# Editing a nanobody against an Alistipes lipoprotein

The target is a radical SAM-associated putative lipoprotein from Alistipes sp.

Target sequence, possibly a single domain: MKNRLIWLLLSLLGMAAGCSSNDKLIPVEYGCPHADYEIKGRVTDPDGNPIRAIEITTDELPVAYSSATGDYRLKGTAFPGDMRIRFTDTDGPDNGGSFAERTVVVTFTGEDCIEPGDGRWYDGAFFKEVDVQLDPETEP

Starting nanobody, numbered sequentially along the chain: QVQLVESGGALVQPGGSLRLSCAASGFTVSKYVMRWYRQAPGKEREWVAGMSPSDSRTSYEDSVKGRFTISRDDARNTVYLQMNSLKPEDTAVYYCNVYIGSDYWGQGTQVTVSS

This is the structural model for those sequences.
């Protein structure tokens, strides 16, 4: 109990204010684990036609939208780990989108690492291409 | 079967330029992240530059930014490191690297910058 109280007091003194990790009770002076990510790709239908204006969302990266050629780009800094990427047709939920929503989980390894981390809080820079096919939404 | 063979290292004067080559076999360089590392005498091997497979996105260690350029020739399956404005601190053995399930390295090529 005293050891847990000491950890809680360190957190209350702002030691945890610089980190958003939900899984750890660590002092803030150690910094926040992070990596730089860039994910690019195309969003297409089953026939290979590009799909524009698809909303691409993640937990931490800025939202992106697919272009007229179906291209998208997610870029930013996030907590290191697998990334859930959601592809949503947002043409009007009450009227239904033209394409069904899809979520993919992207894993990053040394194969994707362009720049290594510094052995402290920076985990490196990662690049991956992820092409996604969306199925037409059938009439419910 | 993955092989990397570096070449082009030489003795050059400060301010000089040099282009290193990394001939690859057993895989296609345009499909993997390709990297250059260097190791100076008595020091650990350190990363210098990296290149993404698809759109030639590149990244560089701070001390070489603006002086070094990583590139590739897909027809020759070869990666390059163009080194300009060379400094004595750039003296090292330079290694080409790819990760395909594990790290693969070449034999290295010596670059010496000295007056």
């Amino acid at each position: 109990m005293k050891n847990r109280l000491i950890w809680l007091l360190l957190s209350l003194l702002g030691m945890a204010a610089g980190c958003s990790s939900n899984d750890k009770l660590i002092p803030v002076e150690y910094g926040c684990p992070h990596a730089d990510y860039e994910i690019k790709g195309r969003v297409t239908d089953p026939d290979g036609n590009p799909i524009r204006a698809i909303e691409i969302t993640t937990d931490e990266l800025p939202v992106a939208y697919s272009s007229a050629t179906g291209d998208y780009r997610l870029k930013g800094t996030a907590f290191p780990g697998d990334m859930r990427i959601r592809f949503t047709d947002t043409d009007g939920p009450d009227n239904g989108g033209s394409f069904a929503e899809r979520t993919v989980v992207v894993t990053f390894t040394g194969e994707d690492c362009i720049e290594p981390g510094d052995g402290r809080w920076y985990d490196g820079a990662f690049f991956k291409e992820v092409d996604v096919q969306l199925d037409p939404e059938t009439e419910p | 079967q993955v092989q990397l063979v570096e070449s082009g290292g030489a003795l050059v004067q400060p301010g000089g330029s040099l282009r290193l080559s990394c001939a690859a076999s057993g895989f296609t360089v345009s499909k993997y992240v390709m990297r250059w590392y260097r190791q100076a005498p008595g020091k650990e091997r350190e990363w210098v530059a990296g290149m993404s497979p698809s759109d030639s996105r590149t990244s560089y260690e701070d001390s070489v930014k603006g002086r070094f350029t990583i590139s590739r020739d897909d027809a020759r399956n070869t990666v390059y490191l163009q080194m300009n404005s060379l400094k004595p601190e750039d003296t090292a053995v330079y290694y080409c690297n790819v990760y395909i399930g594990s790290d693969y390295w070449g034999q290295g090529t010596q670059v010496t910058v000295s007056s």

All structures and binding outcomes here are computed predictions, and experiments might show something different.

## 1. Ser54Asn

Q: Ser54, in the binder's CDR2 loop, forms a hydrogen bond with the target's Glu129. What happens with Ser54Asn?

A: Predicted binding is essentially unchanged, so the starting design remains the template, the best design so far on which edits are made. Asn54 keeps the hydrogen bond, which suggests that either small polar side chain serves. The binder's Asp55 now lies near the like-charged Glu129, at no evident net cost.

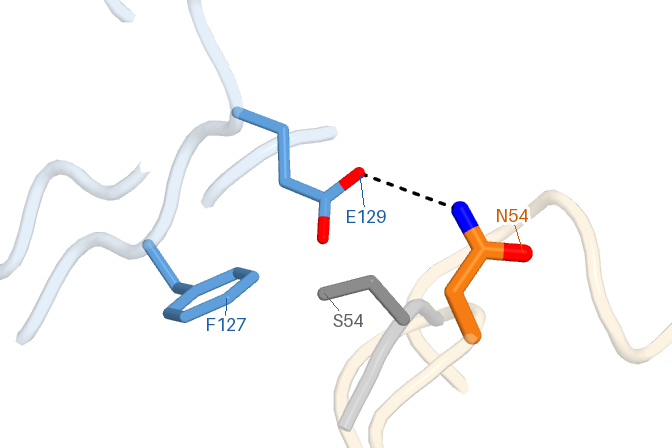
Ser54Asn beside target Phe127 and Glu129, with the old side chain gray, the new one orange and target residues blue. Dashes in these pictures mark polar contacts in a single prediction; a bond that most other predictions lack is treated as absent in the text.

## 2. Arg35Tyr

Q: Arg35 in CDR1 hydrogen-bonds to the target backbone at Gly110 and Cys113. How does Arg35Tyr fare?

A: It ranks far worse, and the template stays. No reliable binding arrangement is predicted. Arginine offers backbone carbonyls several hydrogen-bond donors on a flexible arm, which tyrosine's rigid ring and single hydroxyl probably cannot match.

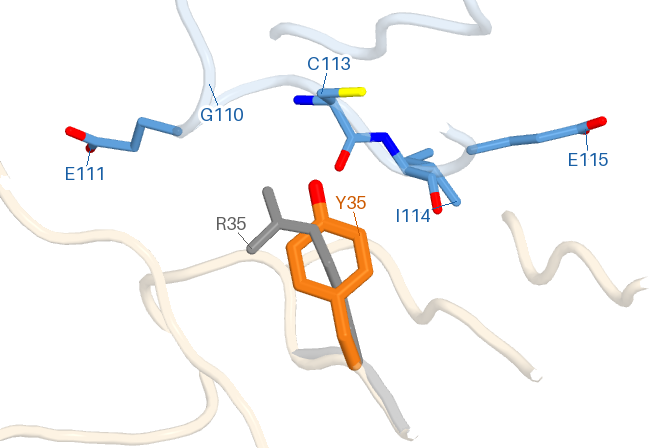
Arg35Tyr laid onto the template's pose, with target Gly110, Cys113 and Ile114.

## 3. Val33His

Q: Val33 in CDR1 rests against the target's Asp112 and Ile114. What does Val33His do?

A: Predicted binding is greatly reduced, and the edit is dropped. The nanobody can no longer be placed on the target with confidence. A larger, more polar ring may not fit the space beside Ile114.

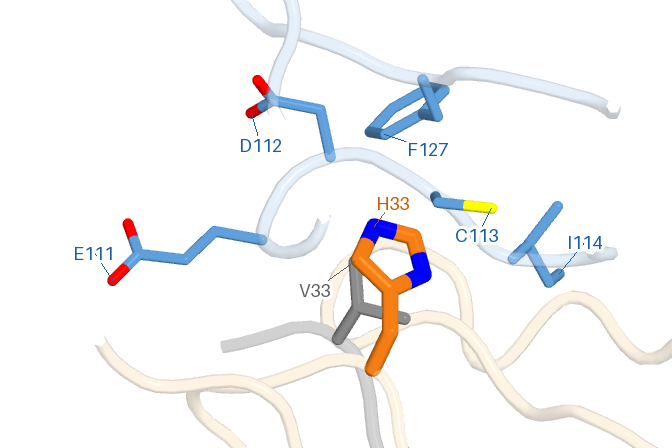
Val33His with target Glu111, Asp112 and Ile114.

## 4. Gly50Lys/Asp55Glu

Q: In CDR2, Gly50 grazes the target's Ile114, while Asp55 forms a salt bridge with target Lys40, touches Phe127 and sits near the like-charged Glu38. What follows from Gly50Lys/Asp55Glu?

A: The pair ranks far worse and is discarded, with no dependable complex to inspect. Lysine may crowd the hydrophobic Ile114, while glutamate keeps its predecessor's charge but carries it farther out. Either edit could contribute.

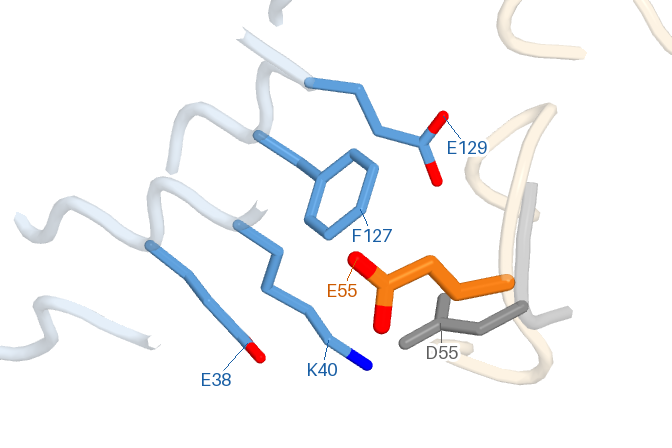
Asp55Glu laid onto the template's pose, with target Glu38, Lys40, Phe127 and Glu129.

## 5. Ser59Leu

Q: Ser59 in CDR2 hydrogen-bonds to the target's Glu115. How does Ser59Leu compare with the template?

A: Predicted binding is improved, and this variant becomes the template. Leu59 gives up the hydrogen bond and leans on the target's Ile114. The binder's framework residue Trp47 also gains contact with Ile114, and its Arg57 settles against target Glu38. Covering a hydrophobic side chain is plausibly worth more here than a hydrogen bond that water can replace.

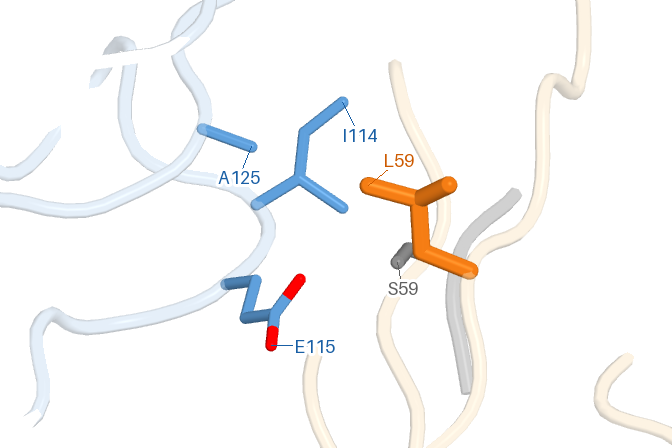
Ser59Leu with target Ile114, Glu115 and Ala125.

## 6. Val33Ala/Ser54Asn

Q: The binder's Val33 contacts target Asp112 and Ile114, while its Ser54 now only brushes target Lys40, Phe127 and Glu129. What comes of Val33Ala/Ser54Asn?

A: The variant ranks better, and both edits join the template. Ala33 makes a backbone-to-backbone hydrogen bond with target Glu111, while Asn54 just skims Glu129. The binder's Arg35 gains contact with Ile114, and its Arg57 with Phe127. A smaller residue at 33 may let the two backbones approach. Ser54Asn alone was neutral on the earlier template, which points toward alanine without isolating its effect.

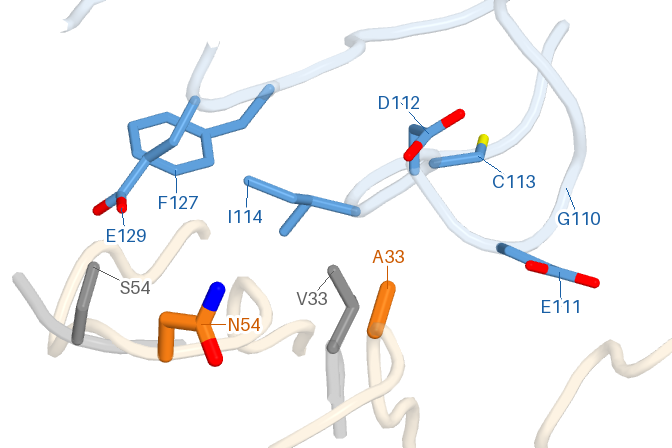
Val33Ala/Ser54Asn with target Glu111, Asp112, Ile114, Phe127 and Glu129.

## 7. Ala33Leu/Arg35Lys/Ser52Tyr

Q: The binder's Ala33 bonds to the target backbone at Glu111, and its Arg35 does so at Gly110 and Cys113 while touching Ile114. Ser52 in CDR2 lies against target Phe127. Where does Ala33Leu/Arg35Lys/Ser52Tyr rank?

A: It ranks far worse, so none of these edits is kept. No trustworthy complex emerges. Leucine and tyrosine add bulk at close contacts, and lysine keeps arginine's charge without its forked array of donors. Any of these could be responsible.

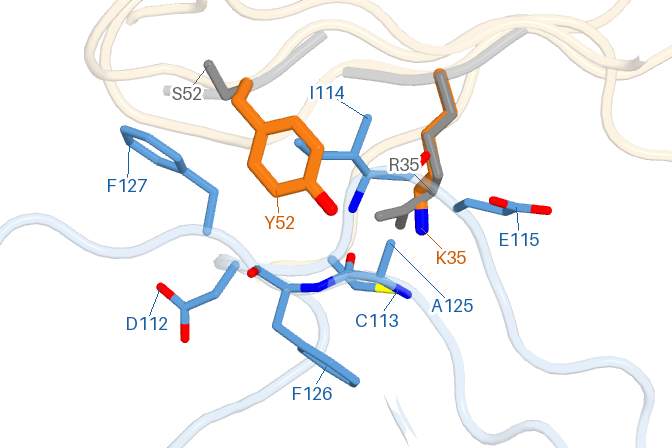
Arg35Lys/Ser52Tyr laid onto the template's pose, with target Cys113, Ile114 and Phe127.

## 8. Arg35Thr/Ser52Met

Q: The binder's Arg35 holds target Gly110, Cys113 and Ile114, and its Ser52 meets Phe127. What is the effect of Arg35Thr/Ser52Met?

A: Predicted binding is sharply reduced, and the template stands. The nanobody's placement becomes uncertain. Threonine is probably too short to reach the target backbone, and methionine may crowd Phe127, but the two effects cannot be separated.

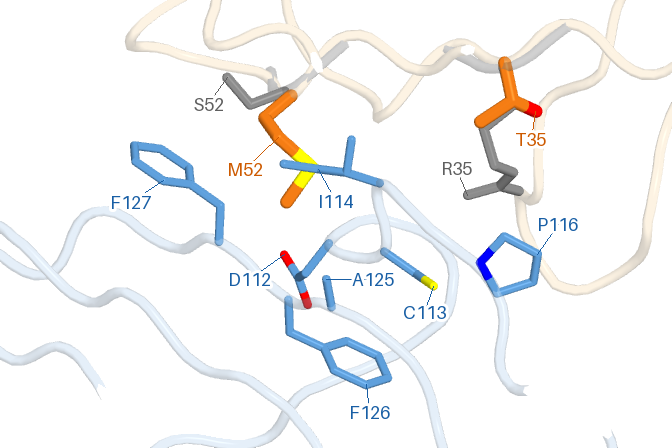
Arg35Thr/Ser52Met laid onto the template's pose, with target Cys113, Ile114 and Phe127.

## 9. Ser52Thr/Asn54Thr

Q: In CDR2, Ser52 contacts the target's Phe127, and Asn54 lightly touches its Glu129. How does Ser52Thr/Asn54Thr turn out?

A: It ranks far worse and is set aside. Thr52 reaches target Ile114 as well as Phe127, and Thr54 still only grazes Glu129. However, the binder loses Ala33's backbone bond to Glu111 and Arg57's contact with Phe127. Threonine's branching may nudge the nanobody out of position, so an added contact need not mean a better fit.

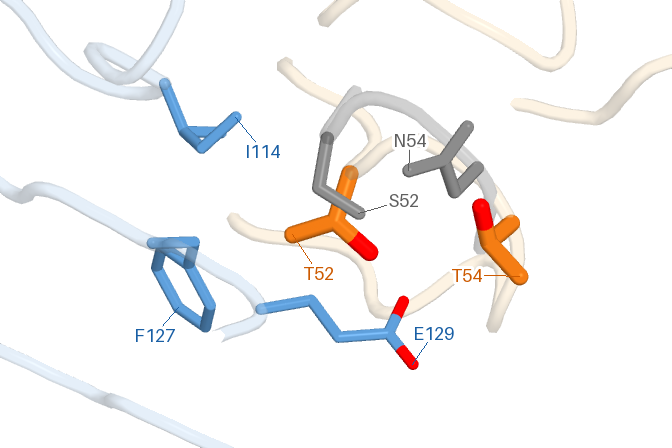
Ser52Thr/Asn54Thr with target Ile114, Phe127 and Glu129.

## 10. Gly101Phe

Q: Gly101 in CDR3 makes only glancing contact with the target's Glu111. What does Gly101Phe bring?

A: Predicted binding is about the same, and the template keeps glycine. Phe101 has equally little contact with Glu111, so there seems to be room for a ring here but little for it to engage.

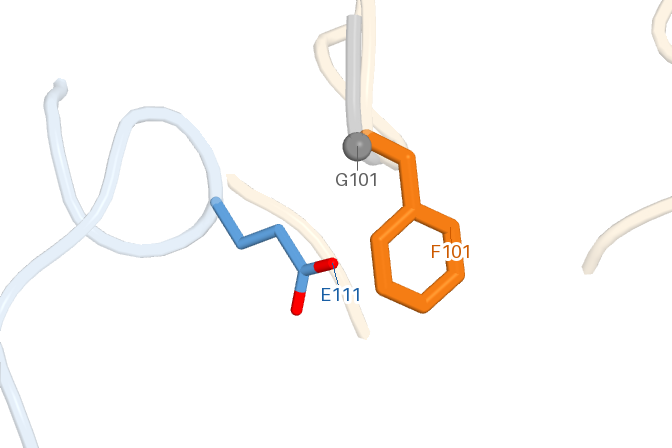
Gly101Phe with target Glu111.

## 11. Arg57Tyr/Leu59Ser

Q: Arg57 in CDR2 lies against target Glu38 and Phe127, forms a salt bridge with Glu38, and sits near the target's like-charged Arg73. The binder's Leu59 covers Ile114. What happens with Arg57Tyr/Leu59Ser?

A: This variant ranks worse and is not carried forward. Tyr57 still touches Glu38 and Phe127 but cannot form the salt bridge. Ser59 trades Ile114 for its former hydrogen bond to target Glu115, and the binder's Ala33 loses its backbone bond. Undoing the gain of variant 5 probably explains some of the decline, leaving the salt bridge's value uncertain.

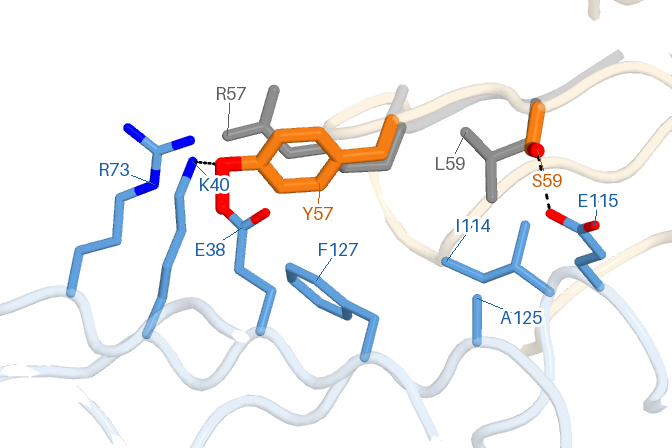
Arg57Tyr/Leu59Ser with target Glu38, Arg73, Ile114, Glu115 and Phe127.

## 12. Gly50Ser/Leu59Val

Q: The target's Ile114 meets the binder's Leu59 closely and its Gly50 only faintly. How does Gly50Ser/Leu59Val fare?

A: Predicted binding is much reduced, leaving the template as it is. Both new residues touch Ile114, and Ser50 hydrogen-bonds to its backbone. Yet the binder loses Ala33's bond to Glu111, Arg35's contact with Ile114, and framework Tyr37's contact with target Pro116. The new side chains may hold this target segment in a position that suits the remaining interface less well.

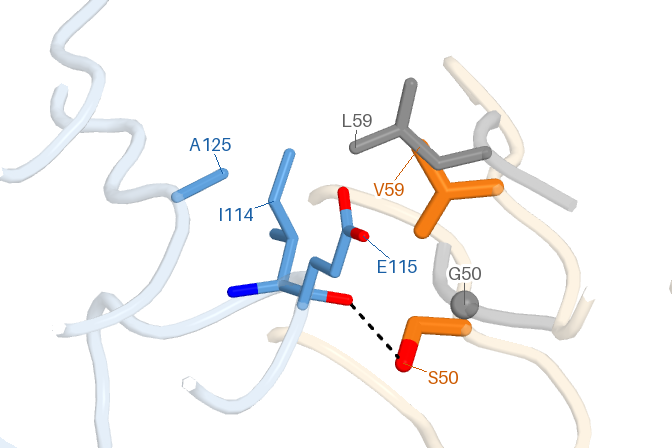
Gly50Ser/Leu59Val with target Ile114, Glu115 and Ala125.

## 13. Tyr99Arg

Q: Tyr99 in CDR3 rests on Gly110 and Glu111, in a helical turn of the target. What does Tyr99Arg do?

A: It ranks far worse and is dropped, with no convincing bound arrangement predicted. Although a positive charge near Glu111 looks attractive, the broad aromatic ring probably supplies a fit against the turn that flexible arginine cannot.

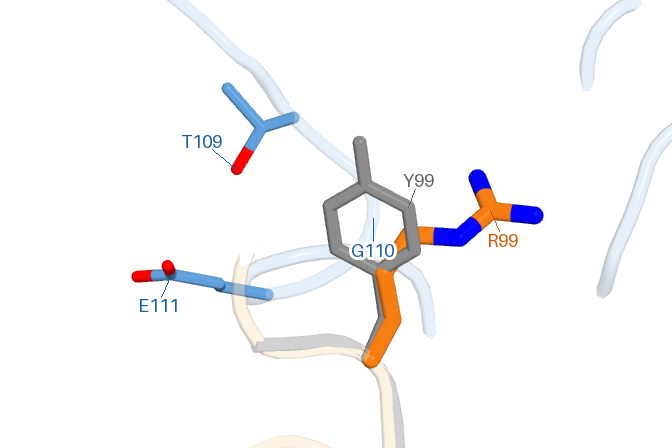
Tyr99Arg laid onto the template's pose, with target Thr109, Gly110 and Glu111.

## 14. Gly50Met

Q: The binder's Gly50 sits just within reach of target Ile114. What follows from Gly50Met?

A: Predicted binding is greatly reduced, so glycine stays. The complex is too uncertain to give contacts. Lysine, serine and now methionine at 50 all appear in much poorer variants, although only methionine is tested alone. Glycine's likely role is to leave room for the target.

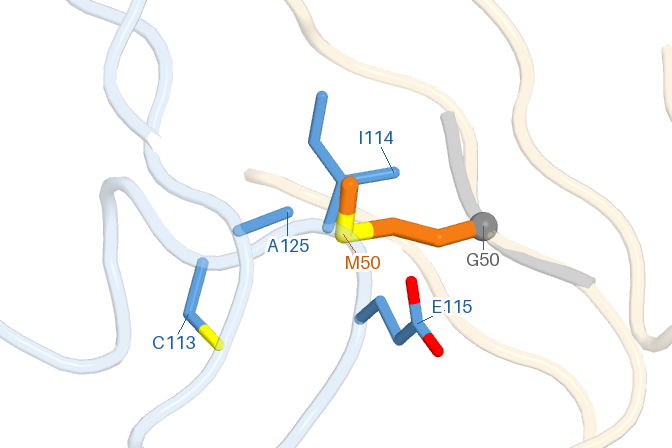
Gly50Met laid onto the template's pose, with target Cys113, Ile114, Glu115 and Ala125.

## 15. Leu59Phe

Q: The binder's Leu59 nestles against target Ile114. Where does Leu59Phe rank?

A: It ranks far worse, and leucine is retained. No reliable placement is found for the nanobody. Hydrophobicity alone seems insufficient, perhaps because a wide, rigid ring cannot fit where leucine does.

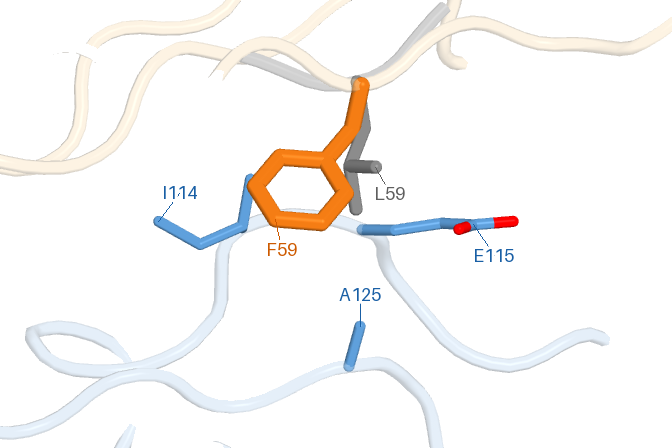
Leu59Phe with target Ile114, Glu115 and Ala125.

## 16. Ser52Arg/Asp55Met

Q: The binder's Ser52 touches target Phe127, while its Asp55 has no consistent partner on the target in this template. What comes of Ser52Arg/Asp55Met?

A: Predicted binding is steeply reduced, and both edits are discarded. The bound structure is again uncertain. Crowding at 52 would fit every larger residue tried there, though each comes with at least one other edit.

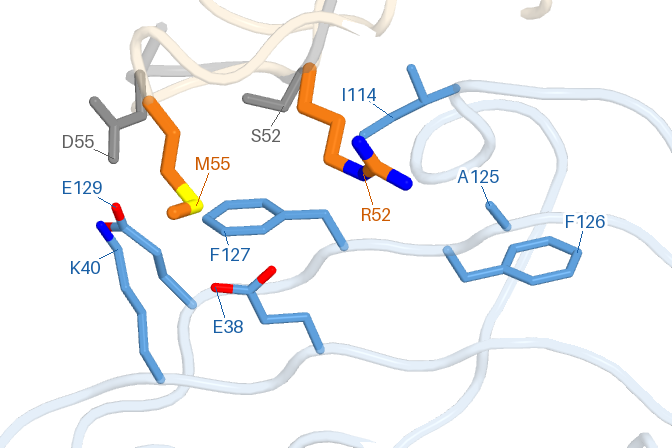
Ser52Arg/Asp55Met laid onto the template's pose, with target Glu38, Lys40, Ile114 and Phe127.

## 17. Pro53Ala/Asp55Gly/Gly101Phe

Q: In CDR2, Pro53 skims target Glu111 and Phe127, and Asp55 makes no lasting contact. In CDR3, Gly101 grazes Glu111. How does Pro53Ala/Asp55Gly/Gly101Phe compare?

A: Predicted binding is improved, and all three edits enter the template. Ala53 and Gly55 have no steady partners on the target, and Phe101 only brushes Glu111. The gains appear elsewhere, as binder Ala33 meets target Asp112 and binder Asn54 meets Phe127. Removing proline and adding glycine may let CDR2 settle more closely. Gly101Phe alone was neutral, which favors this reading, but no single edit can be credited.

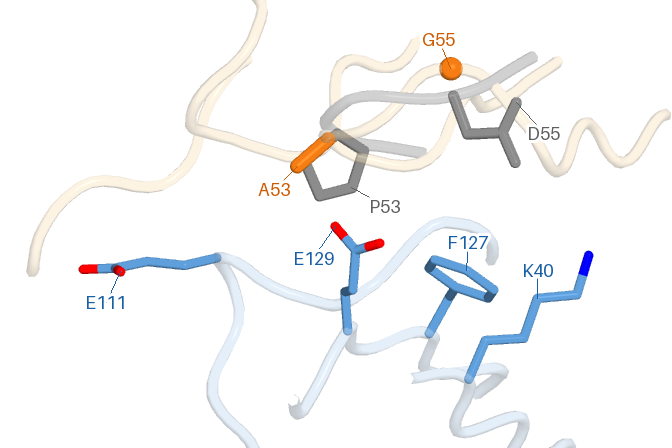
Pro53Ala/Asp55Gly with target Lys40, Glu111, Phe127 and Glu129.

## What this target wants from a binder

The best design is variant 17, which carries Val33Ala/Pro53Ala/Ser54Asn/Asp55Gly/Ser59Leu/Gly101Phe. It ranks far better than the start, and its interface is predicted with confidence.

Final sequence: QVQLVESGGALVQPGGSLRLSCAASGFTVSKYAMRWYRQAPGKEREWVAGMSANGSRTLYEDSVKGRFTISRDDARNTVYLQMNSLKPEDTAVYYCNVYIFSDYWGQGTQVTVSS

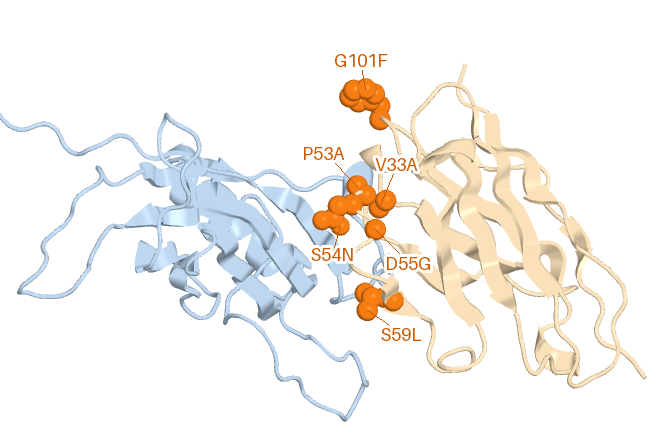
The whole final complex, with the target pale blue, the binder pale orange and side chains that differ from the start as orange spheres.

The predictions favor a binder that grips the target from Gly110 to Pro116, with hydrogen bonds directed at the backbone. The binder's Arg35 bonds to Gly110 and Cys113, its Ala33 to Glu111, and its Trp47 to Ile114. Aromatic binder residues flank these bonds: Tyr32 and Tyr99 at the helical turn, and Tyr37 at Pro116. The target's Ile114 is the hydrophobic center, surrounded by the binder's Arg35, Trp47 and Leu59. At a second patch, binder Ser52, Asn54 and Arg57 gather around target Phe127, and Arg57 forms a salt bridge with target Glu38.

Among the residues tried in the binder, the predictions favor arginine at 35, tyrosine at 99, leucine at 59 and glycine at 50. Combined edits also suggest alanine at 33, serine at 52 and small residues at 53 and 55, while 101 tolerates a ring. The predictions argue against bulk at 33, 50 or 52, phenylalanine at 59, and new contacts that come at the cost of Ala33's backbone bond to the target.